The target is the aminoacrylate peracid reductase RutC: MARQIVFTPKAAKPPATYSQAVKAAGLVFVSGTAPTDPITGALSGSTIQDQTRQCLANIQAILEEAGSSLDKIVSATVVLADEDDFAGMNEEWLKWFPSNPPARQGAKLPVRIPGLKVSIAAIAEA

The starting design is a 77-residue minibinder: QPVPSIDDFTDEQLEKFRELVLNYRENGGEISEEIIEDFLKDKDFIKKLAEFVENNDYFTDDAVKAMRILVKAAKAQ

In silico complex, binder last:
């Protein structure tokens, strides 16, 4: 079965080096998704809560393009630039996953980009 | 010396930038004179915003093109 590349202009622009998501094996693999405004490409807000919200909004748009949804996420990876933002990220996260949250793991951001506080990757049922 | 970052802009300024880019997109690659004239009231903002867009590679093609039009208009005065 050929894997499907997923793209929507309703979510953060991906760099040339990876896709927004790939649909394969009955799953949707969403890349680390930046908290950028799909219209301008600018980071959405300066707080961890604003950026977490934008990451999840971008993932939602990507999943919808793939025929999936946020409630179909089975696993997520939250990558933070600063571990002191863990509590603020969780504050926003709980608004999106108030019950039956997906599996989740954390990591530190591999590259420092000025102002970027969070990136989120996800795997969802197709 | 310092390159502008997201923290150097207010939420109102970033929303104004979003509206510029939306206008560009909705008008087939042109920006209304009203929006250009409003931006020209604060050329320091235009200069800072242009530098911000120029020094980052994550901006959309529409954002880059809209900024080029705005910068050209600012230089024509």
């Amino acid at each position: 079965m050929a894997r499907q590349i997923v793209f929507t202009p309703k979510a953060a622009k991906p760099p040339a080096t990876y896709s927004q998501a790939v649909k394969a094996a009955g799953l949707v693999f969403v890349s680390g998704t930046a908290p950028t405004d799909p219209i301008t490409g600018a980071l959405s807000g300066s707080t961890i809560q604003d950026q977490t919200r934008q990451c999840l909004a971008n993932i939602q748009a990507i999943l919808e393009e793939a025929g999936s949804s946020l409630d179909k996420i089975v696993s997520a990876t939250v990558v933070l630039a600063d571990e002191d933002d863990f509590a603020g990220m969780n504050e926003e996260w709980l608004k999106w996953f108030p019950s039956n949250p997906p599996a989740r793991q954390g990591a530190k951001l591999p590259v420092r980009i000025p102002g970027l506080k969070v990136s989120i990757a996800a795997i969802a049922e197709a | 010396q310092p390159v502008p970052s997201i923290d150097d802009f207010t939420d109102e300024q970033l929303e104004k930038f979003r509206e510029l880019v939306l206008n560009y997109r909705e008008n087939g690659g042109e920006i209304s004179e009203e929006i250009i004239e409003d931006f020209l009231k604060d050329k320091d903002f235009i200069k800072k915003l242009a530098e911000f867009v120029e020094n980052n590679d994550y901006f959309t093609d529409d954002a880059v093109k809209a900024m080029r039009i705005l910068v050209k208009a600012a230089k024509a005065q």

The site centres on the target loop from Thr36 to Ser46, with Lys13, the helical residues Asp50 and Gln51, and a loop carrying Pro114, Gly115 and Lys117 around it. The binder's first helix and its loop at positions 58 to 60 meet target residues Ile39 to Ala42, while its N-terminal loop reaches Leu43 and Gly115. All structures and outcomes here are model predictions, and experiments might show something different.

Round 1 puts methionine in place of the binder's Val21, which rests against the target's Ile39 and Thr40. The variant scores below the starting design and has no reliably predicted binding pose. Methionine is probably too long for a space that suits compact valine.

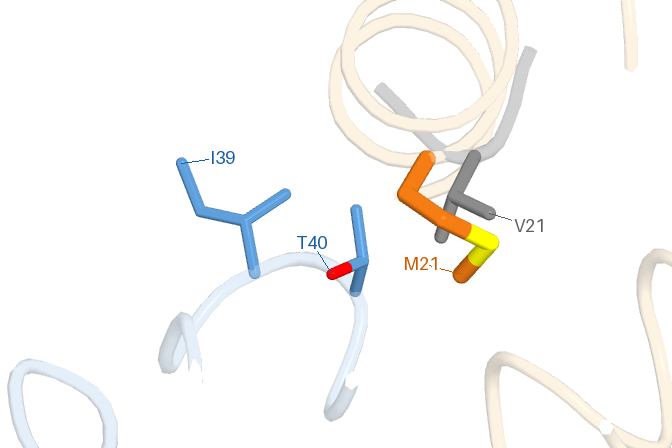
Methionine replaces binder Val21 near Ile39 and Thr40, with the old side chain gray, the new one orange and target residues blue. Dashes in these pictures mark polar contacts in a single prediction; a bond that most other predictions lack is treated as absent in the text.

Round 2 tries lysine in place of Asp11 and tyrosine in place of Phe52, two binder residues without consistent target contact. The pair scores above the starting design and becomes the running best. Lys11 forms a salt bridge with the target's Asp50, and Tyr52 brushes Leu43. The new charge pairing is an attractive explanation, but either swap could contribute.

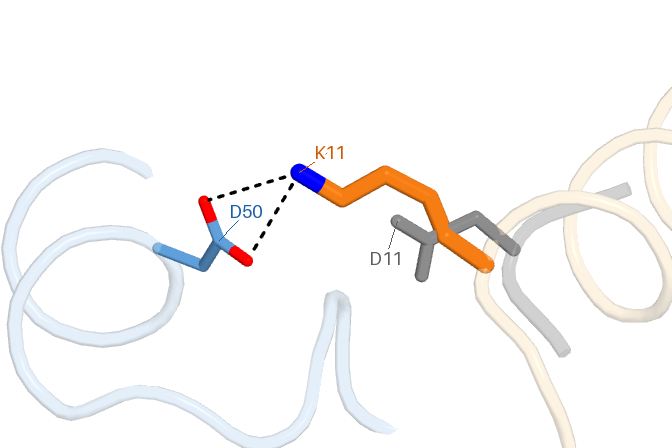
Lysine replaces binder Asp11 near the target's Asp50.

Round 3 places valine where the binder's Ile6 lies against the target's Leu43 and Gly115. This scores above the running best and is carried forward. Val6 keeps those contacts and adds Gly45, while binder Phe59 gains a backbone hydrogen bond to the target's Lys13. Valine is one carbon smaller, which may let the loop settle closer.

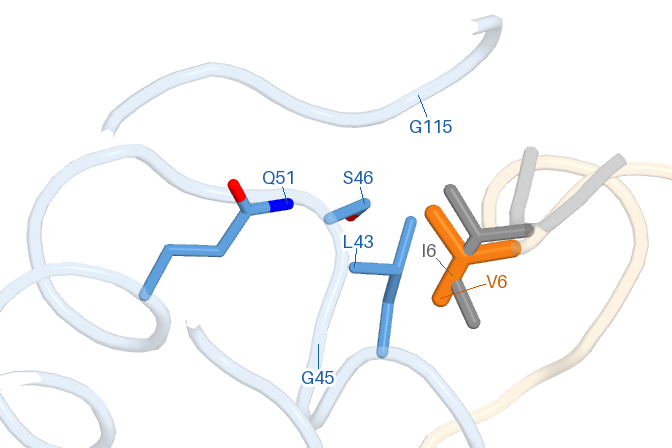
Valine replaces binder Ile6 among the target's Leu43, Gly45, Ser46, Gln51 and Gly115.

Round 4 has tryptophan in place of the binder's Phe17, which contacts the target's Thr40, and glutamate in place of Arg25, which grazes Ile39. The result scores far below the running best. Trp17 touches Thr40 and Ala42, and Glu25 still grazes Ile39, but hydrogen bonds from binder Phe59 to Lys13 and from binder Thr60 to the Thr40 backbone disappear. The larger ring may wedge the loops apart, though the charge reversal could also matter.

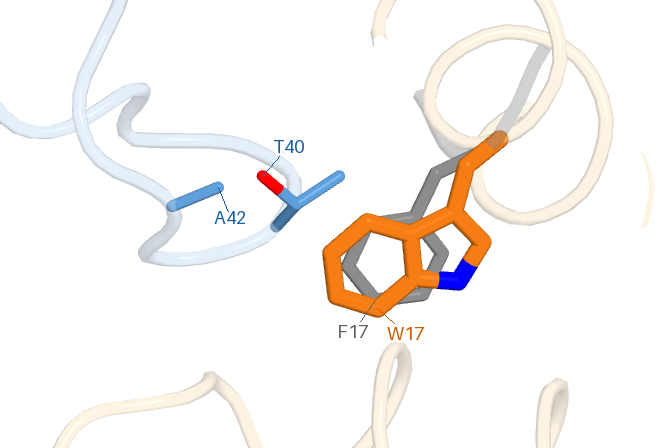
Tryptophan replaces binder Phe17 beside the target's Thr40 and Ala42.

In round 5, methionine replaces the binder's Leu14, which skims target residues Ala42 to Gly45, and glutamate replaces Asp61, by now only loosely touching the target's Lys13. The variant scores about level with the running best and is not kept. Met14 grazes only Ala42, and Glu61 has no lasting partner. Binder Ser5, Tyr58 and Phe59 also lose contacts, suggesting that these particular interactions are dispensable.

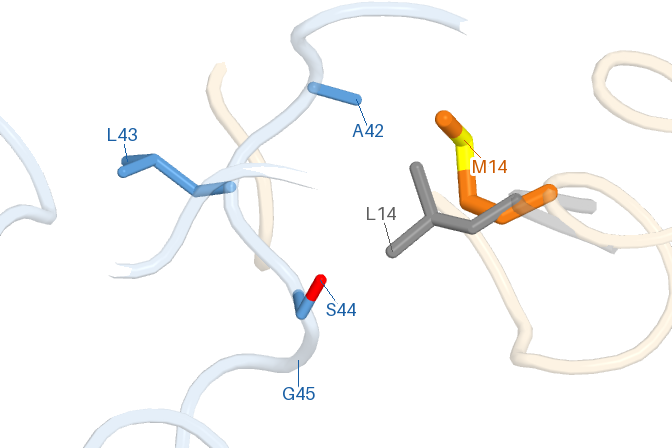
Methionine replaces binder Leu14 alongside the target's Ala42, Leu43, Ser44 and Gly45.

Round 6 tests proline in place of the binder's Thr60, which sits against the target's Thr40 and hydrogen-bonds to the backbone of Ile39 and Thr40. It scores far below the running best. Pro60 touches Thr40 and Gly41, but the hydrogen bonds are gone, as are binder Lys11's salt bridge and Val21's contact with Thr40. Proline has neither a hydroxyl nor a backbone NH to donate, and modest new packing by binder Tyr52 and Phe59 apparently cannot compensate.

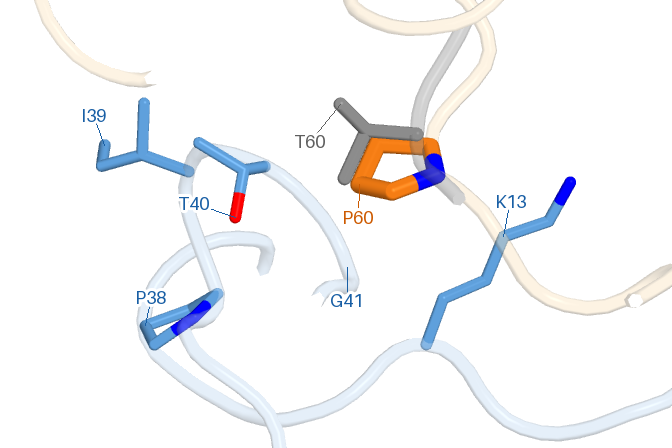
Proline replaces binder Thr60 near the target's Lys13 and Pro38 to Gly41.

Round 7 restores isoleucine in place of the binder's Val6, which contacts the target's Leu43, Gly45 and Gly115. It also puts serine in place of Tyr52, which in the running best hydrogen-bonds to the Leu43 backbone. Together they score below the running best. Ile6 trades Gly115 for Ser46, Ser52 makes no dependable contact, and binder Phe59 loses its bond to Lys13. Round 3 already favored valine, and serine is probably too short to stand in for tyrosine.

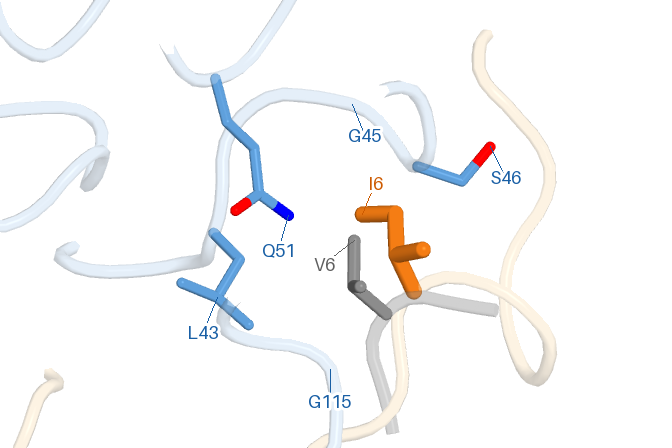
Isoleucine replaces binder Val6 near the target's Leu43, Gly45, Ser46, Gln51 and Gly115.

Round 8 combines glutamine in place of Val21 with serine in place of Thr60, changing the binder's nonpolar contact and its backbone hydrogen bonding at the target's Ile39 and Thr40. This design scores far below the running best, and its placement on the target is uncertain. Glutamine, like methionine, may be too long at position 21, and serine keeps threonine's hydroxyl but lacks its methyl. Their effects cannot be separated.

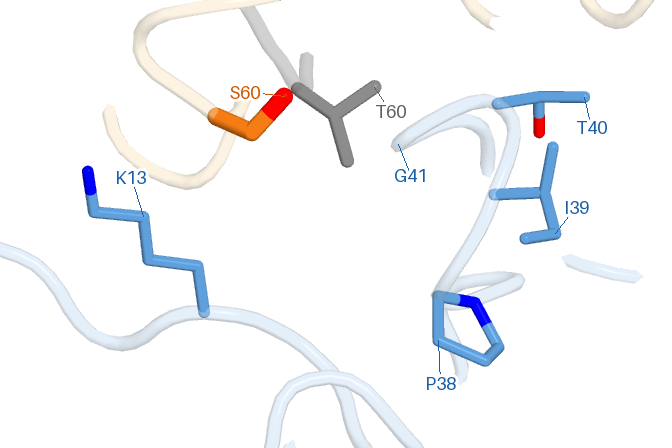
Serine replaces binder Thr60 near the target's Lys13 and Pro38 to Gly41.

Round 9 brings aspartate in place of the binder's Lys11, the salt-bridge partner of the target's Asp50, and tryptophan in place of Leu14, which skims Ala42 to Gly45. The combination scores below the running best. Asp11 now sets a negative charge near Asp50. Trp14 leans on Ala42, while binder Ser5, Val6 and Phe59 each lose contact with a target residue. Repulsion and crowding are both plausible causes.

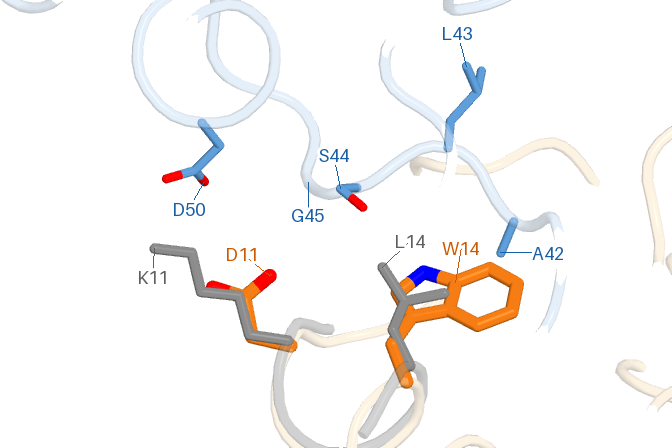
Tryptophan replaces binder Leu14 and aspartate replaces Lys11, with the target's Ala42 to Gly45 and Asp50 drawn.

Round 10 uses glycine in place of the binder's Gln1, which has no regular contact with the target. It scores much the same as the running best, which stays. Gly1 finds no partner either, as might be expected of a free chain end.

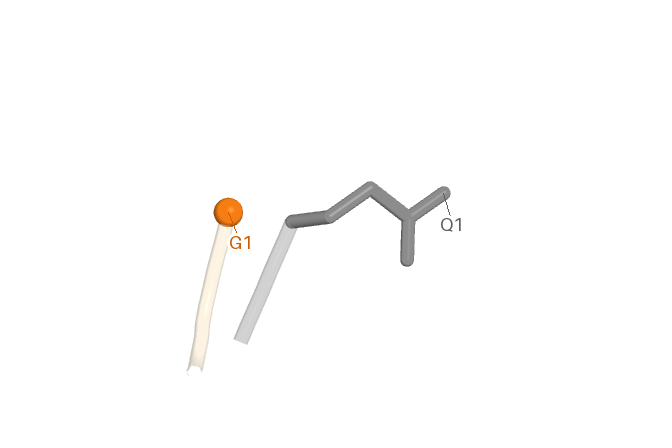
Glycine replaces binder Gln1, with no target residue close enough to draw.

Round 11 introduces asparagine in place of the binder's Asp7, which brushes the target's Ser46 and Gly115, and glutamine in place of Leu22, which rests on Ile39. The pair scores on a par with the running best and is set aside. Asn7 keeps the same light contacts, and Gln22 only grazes Ile39. Neither the charge at position 7 nor close packing at 22 seems essential.

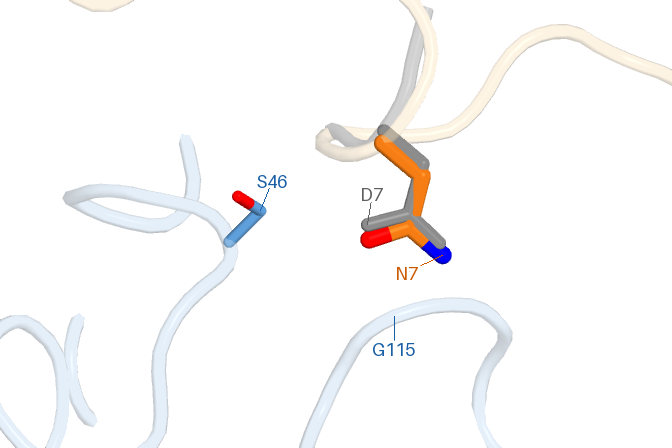
Asparagine replaces binder Asp7 near the target's Ser46 and Gly115.

Round 12 has phenylalanine in place of the binder's Tyr52, hydrogen-bonded to the target's Leu43 backbone, and glutamine in place of Tyr58, which lies against Gly41. These swaps score below the running best. Gln58 gains a hydrogen bond to the Gly41 backbone, but Phe52 loses touch with the target, and binder Ser5 and Val6 lose contacts with Pro114, Gly45 and Gly115. With round 7, this suggests that the Tyr52 hydroxyl is useful, although neither round isolates it.

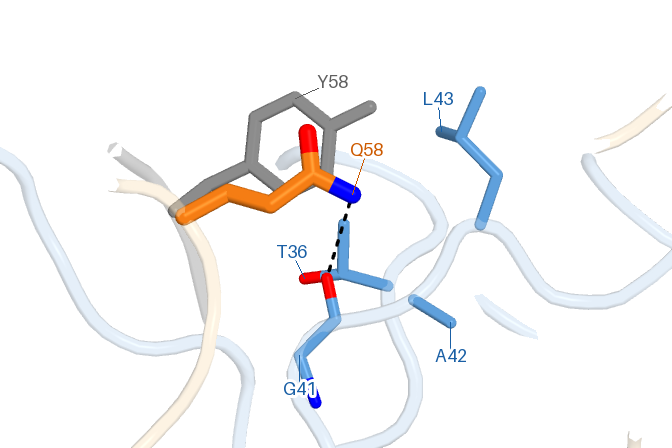
Glutamine replaces binder Tyr58 near the target's Thr36, Gly41, Ala42 and Leu43.

Round 13 pairs asparagine in place of the binder's Asp7, lightly touching the target's Ser46 and Gly115, with tryptophan in place of Leu14, lightly touching Ala42 to Gly45. The variant scores below the running best. Asn7 grazes only Ser46, Trp14 presses on Ala42, and binder Ser5 and Val6 again lose contacts. Since Asn7 was tolerated in round 11, the likelier cause is tryptophan's bulk displacing the N-terminal loop, which could also explain part of round 9.

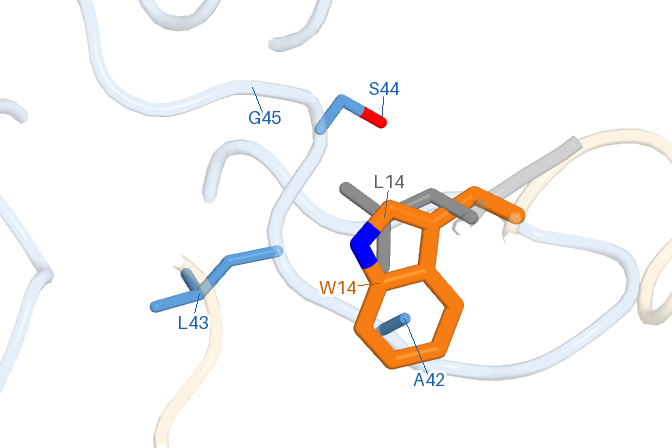
Tryptophan replaces binder Leu14 beside the target's Ala42, Leu43, Ser44 and Gly45.

Round 14 puts phenylalanine in place of the binder's Arg18, which forms a salt bridge with the target's Asp37 and lies along Ile39 and Thr40. Glutamate also replaces Tyr58, the neighbour of the target's Gly41. The design scores far below the running best, with no trustworthy pose. Phenylalanine cannot reproduce arginine's charge pairing, a likely cost, but the added negative charge at 58 may share the blame.

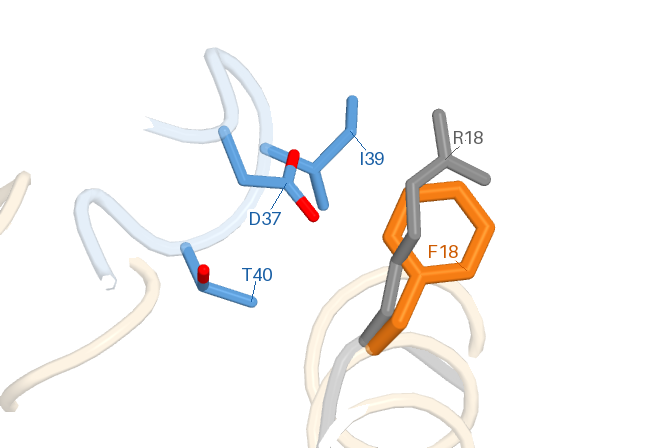
Phenylalanine replaces binder Arg18 near the target's Asp37, Ile39 and Thr40, with the variant laid onto the earlier design's pose.

Round 15 tries threonine in place of the binder's Ser5, which contacts the target's Pro114, and glutamate in place of Asp7, which brushes Ser46 and Gly115. The pair scores above the running best and takes its place. Thr5 keeps the Pro114 contact and Glu7 settles against Ser46, although binder Tyr58 leaves Gly41. An added methyl and a longer acidic side chain may each improve the loop's fit, but neither is tested alone.

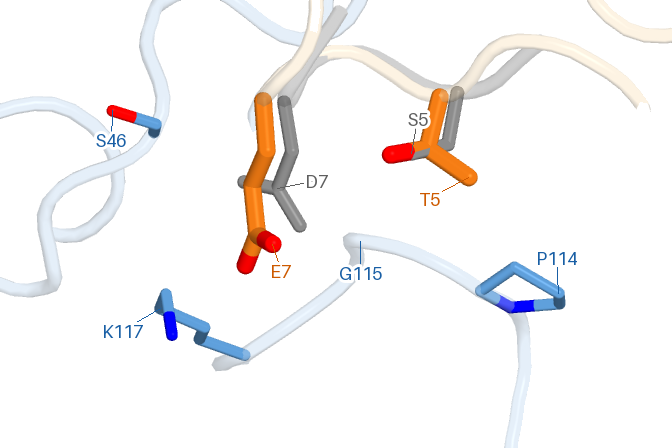
Glutamate replaces binder Asp7 and threonine replaces Ser5, near the target's Ser46, Pro114, Gly115 and Lys117.

Round 16 sets tyrosine in place of the binder's Phe59, whose ring lies over the target's Gly41 and Ala42. This scores far below the running best. Tyr59 touches the same residues, but neighbouring Thr60 loses a hydrogen bond to the target's Thr40 backbone, as in round 4. Accommodating the hydroxyl may shift the binder's loop, though the contacts do not fully explain so large a drop.

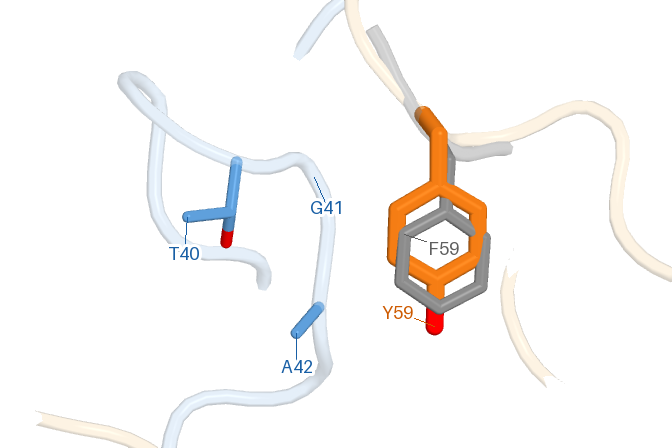
Tyrosine replaces binder Phe59 near the target's Thr40, Gly41 and Ala42.

The best design overall comes from round 15 and carries Thr5, Val6, Glu7, Lys11 and Tyr52. It scores far above the start, with a confidently predicted interface.

Its sequence is: QPVPTVEDFTKEQLEKFRELVLNYRENGGEISEEIIEDFLKDKDFIKKLAEYVENNDYFTDDAVKAMRILVKAAKAQ

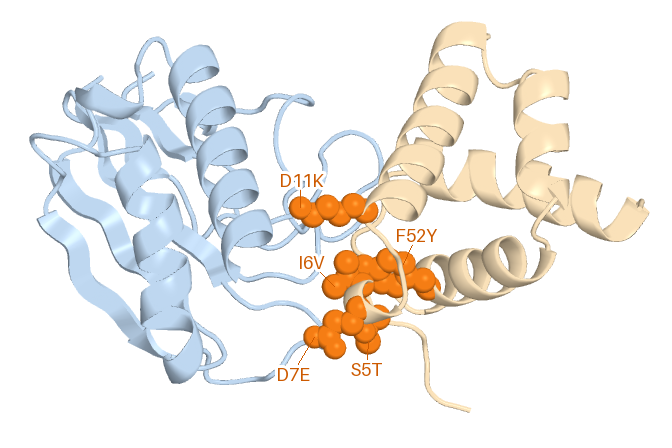
The final complex shows the target in pale blue and the binder in pale orange, with side chains that differ from the start as orange spheres.

The predictions favor a binder that closely fits target residues Ile39 to Ala42. On the binder, that means a compact nonpolar residue at 21, threonine at 60 to hydrogen-bond with the target backbone, and phenylalanine at 59. Paired swaps also support keeping Phe17, and Arg18 opposite the target's Asp37. Beside this core, valine suits binder position 6 against Leu43, Gly45 and Gly115. The evidence is less direct for binder Lys11 facing Asp50, Tyr52 reaching the Leu43 backbone, and Thr5 and Glu7 meeting Pro114 and Ser46. Binder positions 1, 22 and 61 appear more forgiving. The predictions argue against long side chains at 21, proline at 60, tyrosine at 59 and, more tentatively, tryptophan at 14 or 17 and a negative charge facing the target's Asp50.